Interviewer: The target is protein-N(Pi)-phosphohistidine--sugar phosphotransferase: MFGFKKKSKSVKLNAIASGQLISITAVADDVFAQKMMGDGFAVEPNDGEITAPTAGKIESVADTKHAIMMTTTDGLEIMLHLGLDTVKLKGAPFETHVKVGDTVALGDPLVTMDLEAIQAADKKTTVMTVVTNMDDVEKMDVIPNQMVTKNDAVATVTVQSK

The starting nanobody, numbered sequentially, is: QVQLQESGGGLVQPGGSLRLSCAASGFTGRVVRSSWVRQAPGEGREWVSDIRGRGGRTYYADSVKGRFTIARDNVKNTLYLLMDSLKSDDTAVYYCARLEFDERYLVIRLYWGQGTQVTVSS

Predicted structure:
């Protein structure tokens, strides 16, 4: 009779840095902690190598190098935000390895953060991975807080069917 | 400069209704989220409601779901909170908050209004 299809697409997201995975609600910035930019997760990094959480396309890189927007083939819009208030450092602690228009694979190098320089400037090094188009998300599951590496999948995002 | 001005507060009886407005001007980037937040005397701020994204999806705290309605008018650049079935627990100063995202610089700014008092007298 009718074919009944209930198909949801899931996207796995890796941590973008090695370190302590924390809930986005524990980030020391109310905009992120209250999920005002979207849902996601954060890492308190123990090294400055930042890598792609999934395959996708680089849509923008901030002039101050502290943030990257990317899209996945499944239509997720992801902000990678490197540190808190680090826009004020005007790019000094960041070396970017990608440009707008690049296609990246899971784990590709994106940015080298100078963690010591950021800390010396009295800024937090917390890195955030935020899905900004939550209207297109059915649910997001993040694993419990723990030490992770950038090779670890830490979230599963279920994309709504159109 | 960004300006946010709330209005529409006042004294109402339990079960009554109010409409709050928040007129805004001066944004240079896109407003990606607009929120109502309230603060009762001696308490911290409590999130009430959001309207988000281009699609304008609405979200509500459990304490107000079914009684309050958030809406926006993008032509007038005004945010509304329609409050029905008001209870004494709804007594608070109500603040408008607007999140601006400048996509060119990937800069995020959160702006607050000065608040409008809502008092539900028993």
């Amino acid at each position: 009779m009718f074919g009944f299809k209930k198909k949801s697409k899931s996207v796995k997201l890796n941590a973008i840095a090695s370190g302590q995975l924390i809930s986005i609600t524990a980030v020391a910035d109310d905009v992120f902690a209250q999920k005002m930019m979207g849902d996601g997760f954060a890492v308190e990094p123990n090294d400055g190598e930042i890598t792609a959480p999934t395959a996708g396309k680089i849509e923008s890189v901030a002039d101050t190098k502290h943030a990257i927007m990317m899209t996945t083939t499944d239509g997720l819009e992801i902000m990678l935000h490197l540190g808190l208030d680090t826009v004020k450092l005007k790019g000094a602690p960041f070396e970017t390895h990608v440009k707008v228009g690049d296609t990246v694979a899971l784990g590709d190098p994106l940015v080298t953060m100078d963690l010591e320089a950021i800390q010396a400037a009295d800024k937090k090094t917390t890195v955030m991975t935020v899905v900004t188009n939550m209207d297109d998300v059915e649910k997001m599951d993040v694993i419990p807080n723990q030490m992770v590496t950038k090779n670890d999948a830490v979230a599963t995002v279920t994309v709504q069917s159109k | 400069q960004v300006q946010l001005q709330e209005s529409g507060g006042g004294l109402v009886q339990p079960g009554g209704s109010l409409r709050l407005s928040c007129a805004a001007s001066g944004f240079t980037g896109r407003v990606v989220r607009s929120s109502w937040v309230r603060q009762a005397p001696g308490e911290g701020r409590e999130w009430v409601s959001d309207i988000r994204g281009r699609g304008g999806r609405t979200y509500y705290a459990d304490s107000v779901k079914g009684r309050f309605t958030i809406a926006r008018d993008n032509v007038k650049n005004t945010l509304y909170l329609l409050m029905d079935s008001l209870k004494s627990d709804d007594t608070a100063v109500y603040y408008c908050a607007r999140l601006e995202f400048d996509e060119r610089y990937l800069v995020i700014r959160l702006y607050w209004g000065q608040g409008t008092q809502v008092t539900v007298s028993s």

Designer: All structures and outcomes here are computed predictions, untested by experiment.

Interviewer: Binder Arg57 forms a salt bridge with target Asp135, and Leu99 rests on target Val31, Met36 and Met37. Does R57H+L99K favour binding or disfavour it?

Designer: It strongly disfavours predicted binding. No reliable pose emerges, perhaps because lysine brings charge onto a hydrophobic patch.

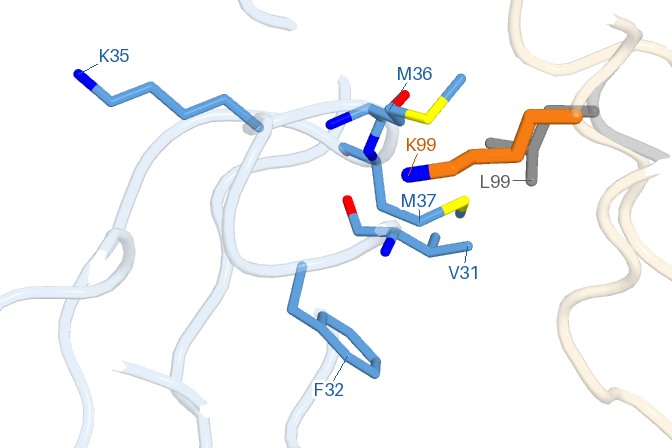
L99K is overlaid on the earlier pose, old side chain gray and new orange, with target residues including Val31, Met36 and Met37 blue. Here and below, any dashes link polar atoms that lie close in one sampled model; the text follows the consensus of the predictions, so the two can differ.

Interviewer: In CDR3, Phe101 touches target Met37 and Met79, Tyr105 target Asp63, and Leu106 target Ala62, Ala67, Ile68 and Met69. How does F101E+Y105I+L106Y rank against the start?

Designer: Far lower in predicted affinity. Its placement is uncertain, but burying glutamate or crowding in tyrosine could be costly.

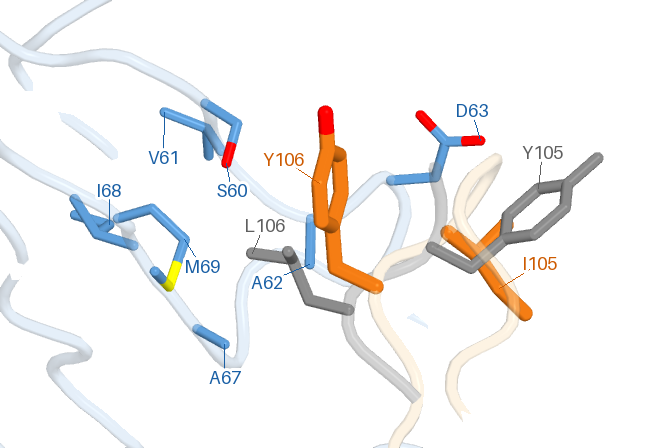
L106Y and Y105I appear with target Ala62, Asp63 and Met69.

Interviewer: Y105R+L106H replaces that same tyrosine and leucine. Would dropping it mean missing a better binder?

Designer: No, predicted binding declines. Without a dependable pose, lost hydrophobic packing is only a guess.

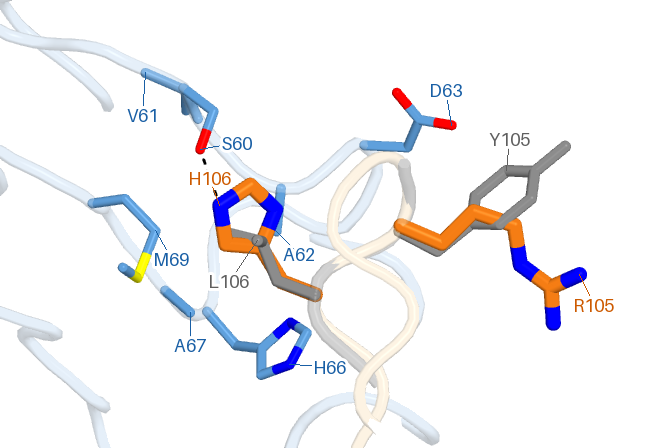
L106H and Y105R appear with target Ala62, Asp63 and His66.

Interviewer: CDR1's Arg33 hydrogen-bonds to the target backbone at Lys35 and Met36. Does R33Y+L106E reduce affinity?

Designer: No, predicted affinity seems steady, and the start stays. Tyr33 touches target Met36, while Glu106 touches target Ala62 and hydrogen-bonds to Ser60. New contacts, including a salt bridge from binder Arg54 to target Glu77, may offset lost packing.

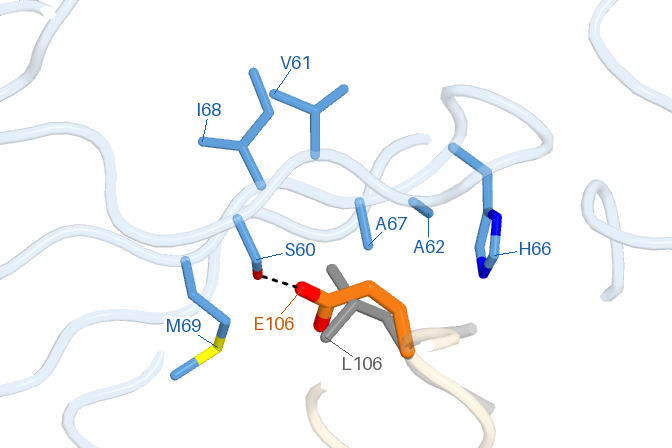
L106E is shown with target Ser60 and Ala62.

Interviewer: R57H+L99Y revisits the bridge to target Asp135 and the leucine on the methionines. Is it affinity-enhancing, affinity-reducing or neutral?

Designer: Affinity-reducing, as modelled. No clear pose explains it, though tyrosine may be too bulky.

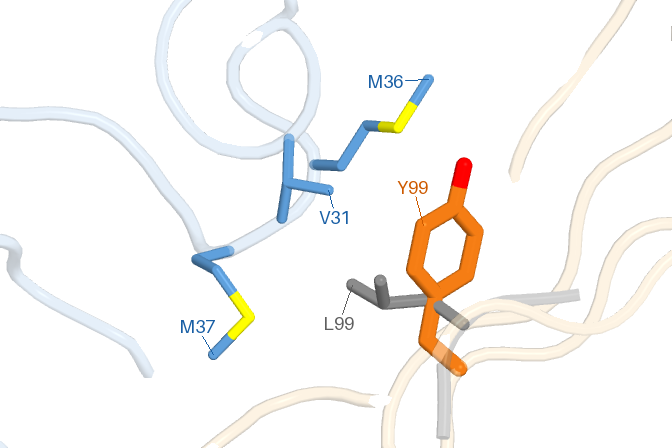
L99Y is shown with target Val31, Met36 and Met37.

Interviewer: Binder Tyr59 hydrogen-bonds to target Asp135. Does changing it alongside Arg33 and Leu106, in R33E+Y59H+L106Y, favour binding?

Designer: It heavily disfavours predicted binding. The pose is unresolved, and no single substitution can be blamed.

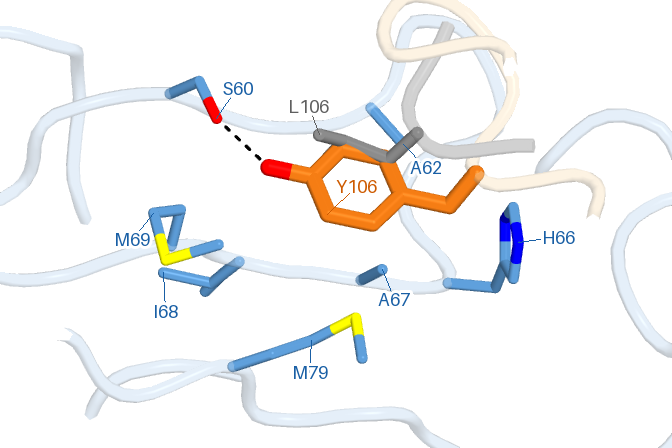
L106Y appears with target Ala62, Ala67 and Met69.

Interviewer: Binder Ile108 lies against target Val31, Phe32, Met37 and Met79, sharing Leu99's patch. Which binds more strongly, L99R+I108W or the start?

Designer: The start, by prediction. The variant finds no convincing pose, and charge or bulk may suit this patch poorly.

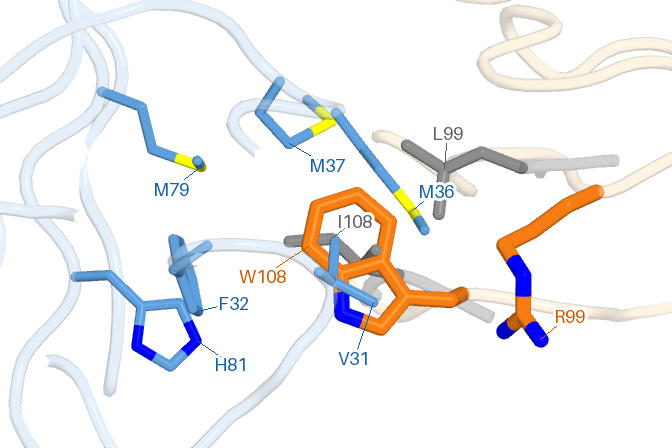
I108W and L99R appear with target Val31, Phe32 and Met37.

Interviewer: G53S+R57K+I108P changes that isoleucine, the bridging Arg57, and CDR2's Gly53, which has no steady contact. Would dropping it mean missing a better binder?

Designer: Yes, predicted binding is far stronger, making it the best design so far. Pro108 retains target Val31, Phe32 and Met37, Lys57 only grazes target Asp135, and Ser53 makes no lasting contact. Binder Arg52 and Arg54 gain salt bridges to target Asp135 and Glu77, respectively. Proline may stiffen CDR3 while preserving nonpolar contact, though its effect isn't isolated.

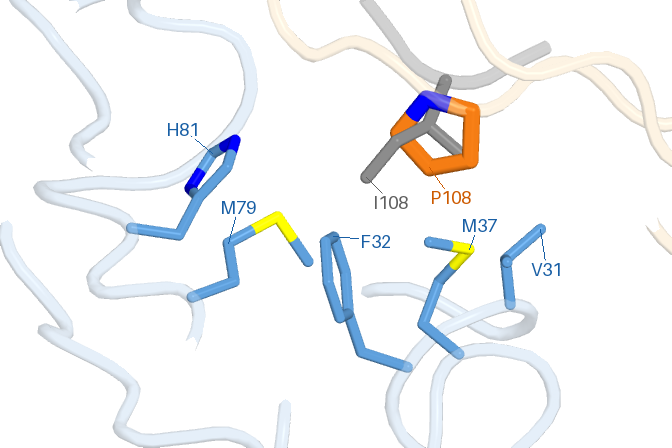
I108P is shown with target Val31, Phe32 and Met37.

Interviewer: Binder Leu106 still sits by target Ala67 and Met69, and Leu110 touches target Val31 and Met36. Does L106R+L110I reduce this new design's affinity?

Designer: Yes, predicted affinity falls sharply. There is no trustworthy pose, but arginine may fit leucine's site badly.

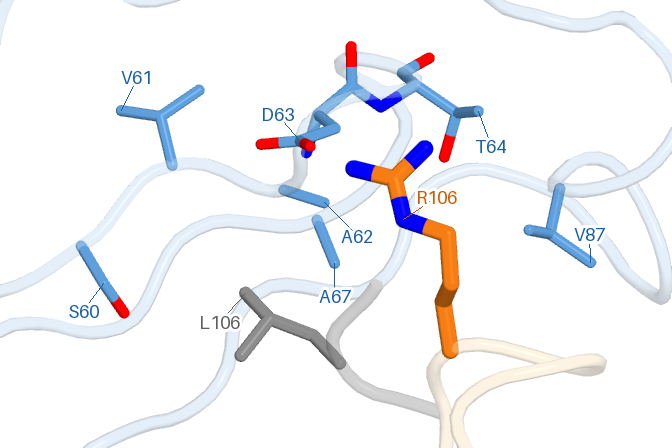
L106R is overlaid on the earlier pose with target Ala62, Asp63 and Ala67.

Interviewer: Binder Gly55 lacks a steady contact, while Phe101 meets target Met37 and Met79. How would you classify G55T+F101L?

Designer: Affinity-enhancing in the predictions, so it is carried forward. Leu101 keeps both methionines, and Thr55 touches and hydrogen-bonds to target Asp135. Binder Arg54 switches from target Glu77 to Asp136. Pairing a hydroxyl with a carboxylate plausibly helps, although leucine may contribute too.

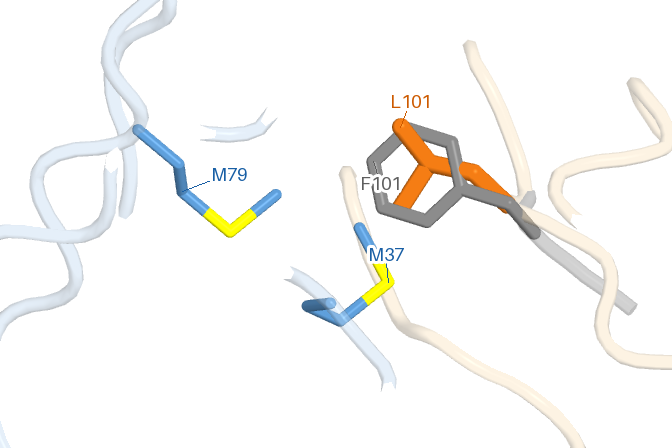
F101L is shown with target Met37 and Met79.

Interviewer: Binder Arg104 holds target Asp63 by a salt bridge and a backbone hydrogen bond, near Leu106's site. Does R104G+L106F favour binding?

Designer: It greatly disfavours modelled binding. Gly104 keeps only the backbone bond, and Phe106 touches target Ser60, Ala62 and Met69 but loses Ala67 and Ile68. Lost charge pairing and a poorly seated ring could both matter.

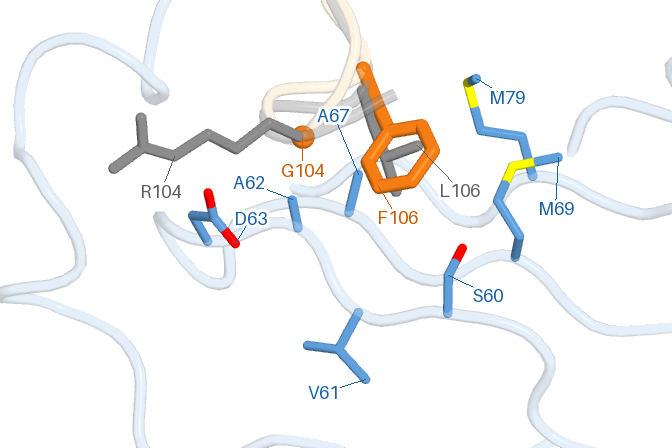
L106F and R104G appear with target Ala62, Asp63 and Met69.

Interviewer: Binder Arg33 hydrogen-bonds to target Met36's backbone, and Leu101 contacts target Met37 and Met79. Rank R33L+L101R against the best design so far.

Designer: The variant is predicted to bind more weakly. Leu33 touches Met36 without that bond, Arg101 adds target Met69, and binder Arg52 loses its salt bridge. Placing charge among methionines may cost more than the added contact returns.

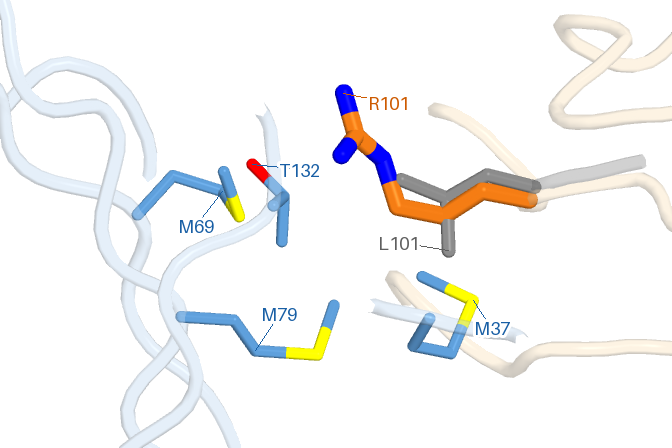
L101R appears with target Met37, Met69 and Met79.

Interviewer: Binder Val32 touches target Met37, Arg54 pairs with target Asp136, and Leu99 covers target Met36 and Met37. Would skipping V32M+R54K+L99I forfeit a better binder?

Designer: No, predicted binding declines steeply. Met32 keeps target Met37, Ile99 loses it, and Lys54 pairs with target Glu77 instead. Isoleucine's branching near the backbone may spoil the fit, but this step cannot separate the causes.

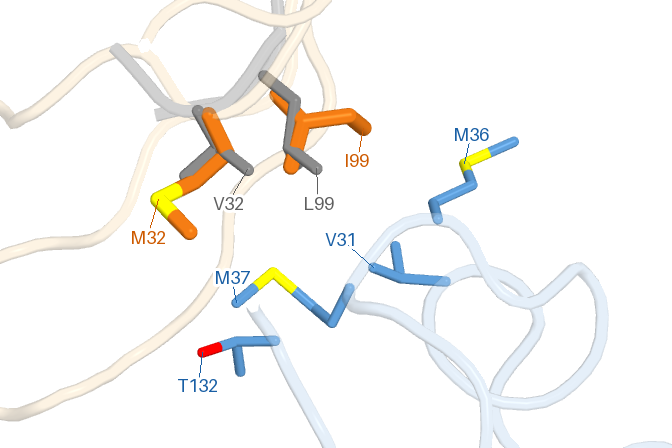
L99I and V32M appear with target Met36 and Met37.

Interviewer: Binder Pro108 lies on target Val31, Phe32 and Met37, and Arg33 still bonds to the target backbone. Does R33Y+P108V reduce affinity?

Designer: Yes, computed affinity decreases. Tyr33 touches target Met36 without the hydrogen bond, and Val108 keeps only target Met37. Binder Leu101 and Tyr105 also lose contacts, suggesting proline helps shape the loop.

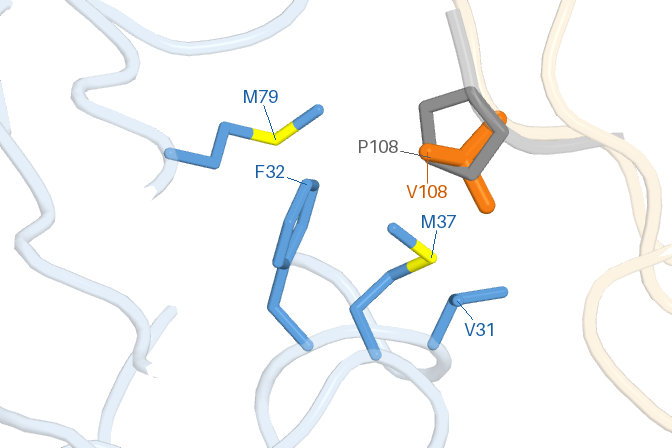
P108V is shown with target Val31, Phe32 and Met37.

Interviewer: Binder Arg52 forms a salt bridge with target Asp135, while Ser53 has no steady partner. How would you classify R52S+S53G?

Designer: Affinity-enhancing by prediction, and it becomes the best design so far. Ser52 hydrogen-bonds to Asp135, Gly53 stays unengaged, and binder Leu99 regains target Val31. A small hydroxyl may fit better beside the aspartate, or glycine may relax CDR2.

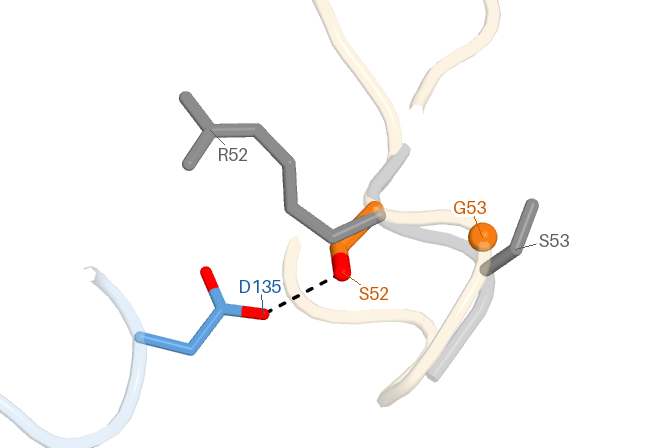
R52S and S53G appear with target Asp135.

Interviewer: Binder Arg30 has no stable contact, whereas Ser52 and Arg104 engage target Asp135 and Asp63. Does R30M+S52R+R104S favour binding?

Designer: It disfavours predicted binding. Arg52 recovers its salt bridge, but Ser104 retains only the backbone bond. Losing the bridge to Asp63 may hurt, as may giving up Ser52.

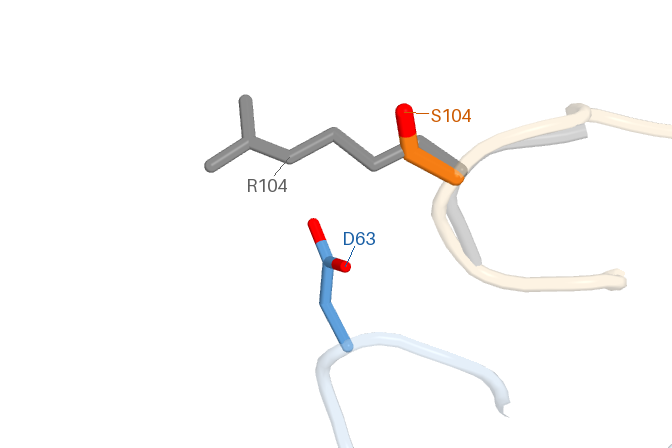
R104S is shown with target Asp63.

Interviewer: Binder Lys57 leans on target Asp135, and Leu99 on target Val31, Met36 and Met37. Which binds more strongly, K57R+L99W or the best design so far?

Designer: The latter, by a wide predicted margin. Trp99 keeps the same partners. Arg57 takes over target Asp136 from binder Arg54, and binder Tyr59 loses its hydrogen bond to Asp135. Tryptophan's bulk or the rearranged CDR2 contacts could be responsible.

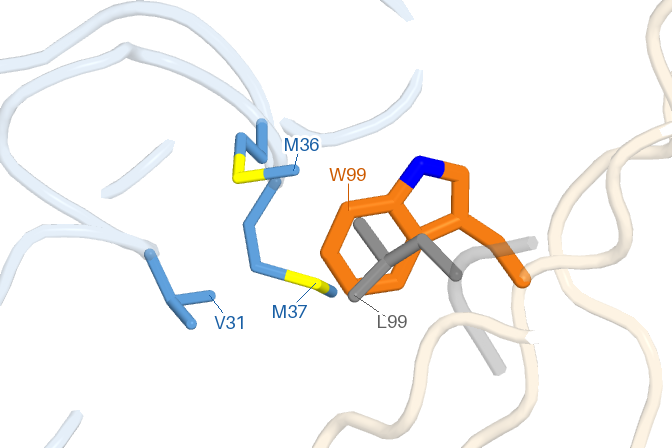
L99W appears with target Val31, Met36 and Met37.

Interviewer: R104N+L110R replaces the arginine on target Asp63 and the leucine on target Val31 and Met36. Would dropping it mean missing a better binder?

Designer: No, expected binding is far weaker. Asn104 shifts to target His66, His81 and Val87, and Arg110 finds no steady partner. Both the salt bridge and the hydrophobic cover are probably missed.

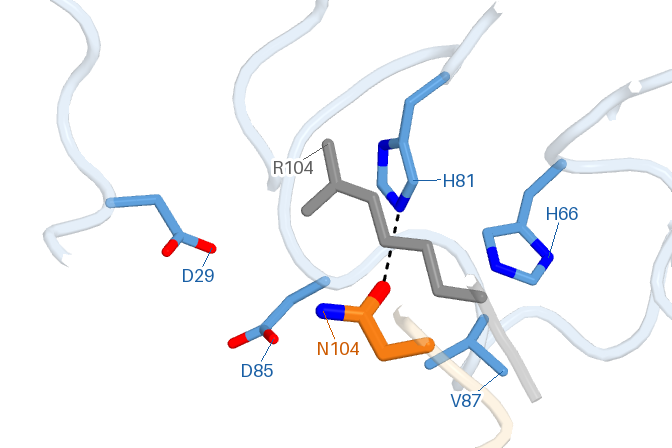
R104N appears with target His66, His81 and Val87, with the old binder overlaid on the new pose.

Interviewer: Which design is best overall?

Designer: The one carrying R52S+G55T+R57K+F101L+I108P, predicted to bind far more strongly than the start: QVQLQESGGGLVQPGGSLRLSCAASGFTGRVVRSSWVRQAPGEGREWVSDISGRTGKTYYADSVKGRFTIARDNVKNTLYLLMDSLKSDDTAVYYCARLELDERYLVPRLYWGQGTQVTVSS

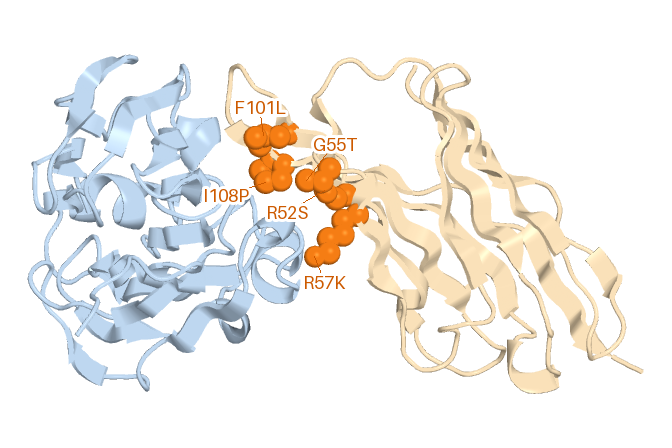
The final complex shows the target pale blue and the binder pale orange, with side chains that differ from the start as orange spheres.

Interviewer: What does this target want from a binder?

Designer: The predictions favour moderately sized nonpolar side chains in CDR3. Binder Leu99, Leu101, Pro108 and Leu110 cover target Val31, Phe32, Met36, Met37 and Met79, while Leu106 sits against the target strand at Ala67 to Met69.

Around that core, they favour polar partners for the target's aspartates: binder hydroxyls at 52, 55 and 59 for Asp135, and arginines at 54 for Asp136 and at 104 for Asp63. Binder Arg33 holds the target backbone at Met36.

They argue against charge or extra bulk in the core, and against removing Arg104. Glutamate at 106 is an exception, tolerated alongside R33Y, perhaps because it reaches target Ser60. Since every step combines substitutions, these preferences at single positions remain inferences.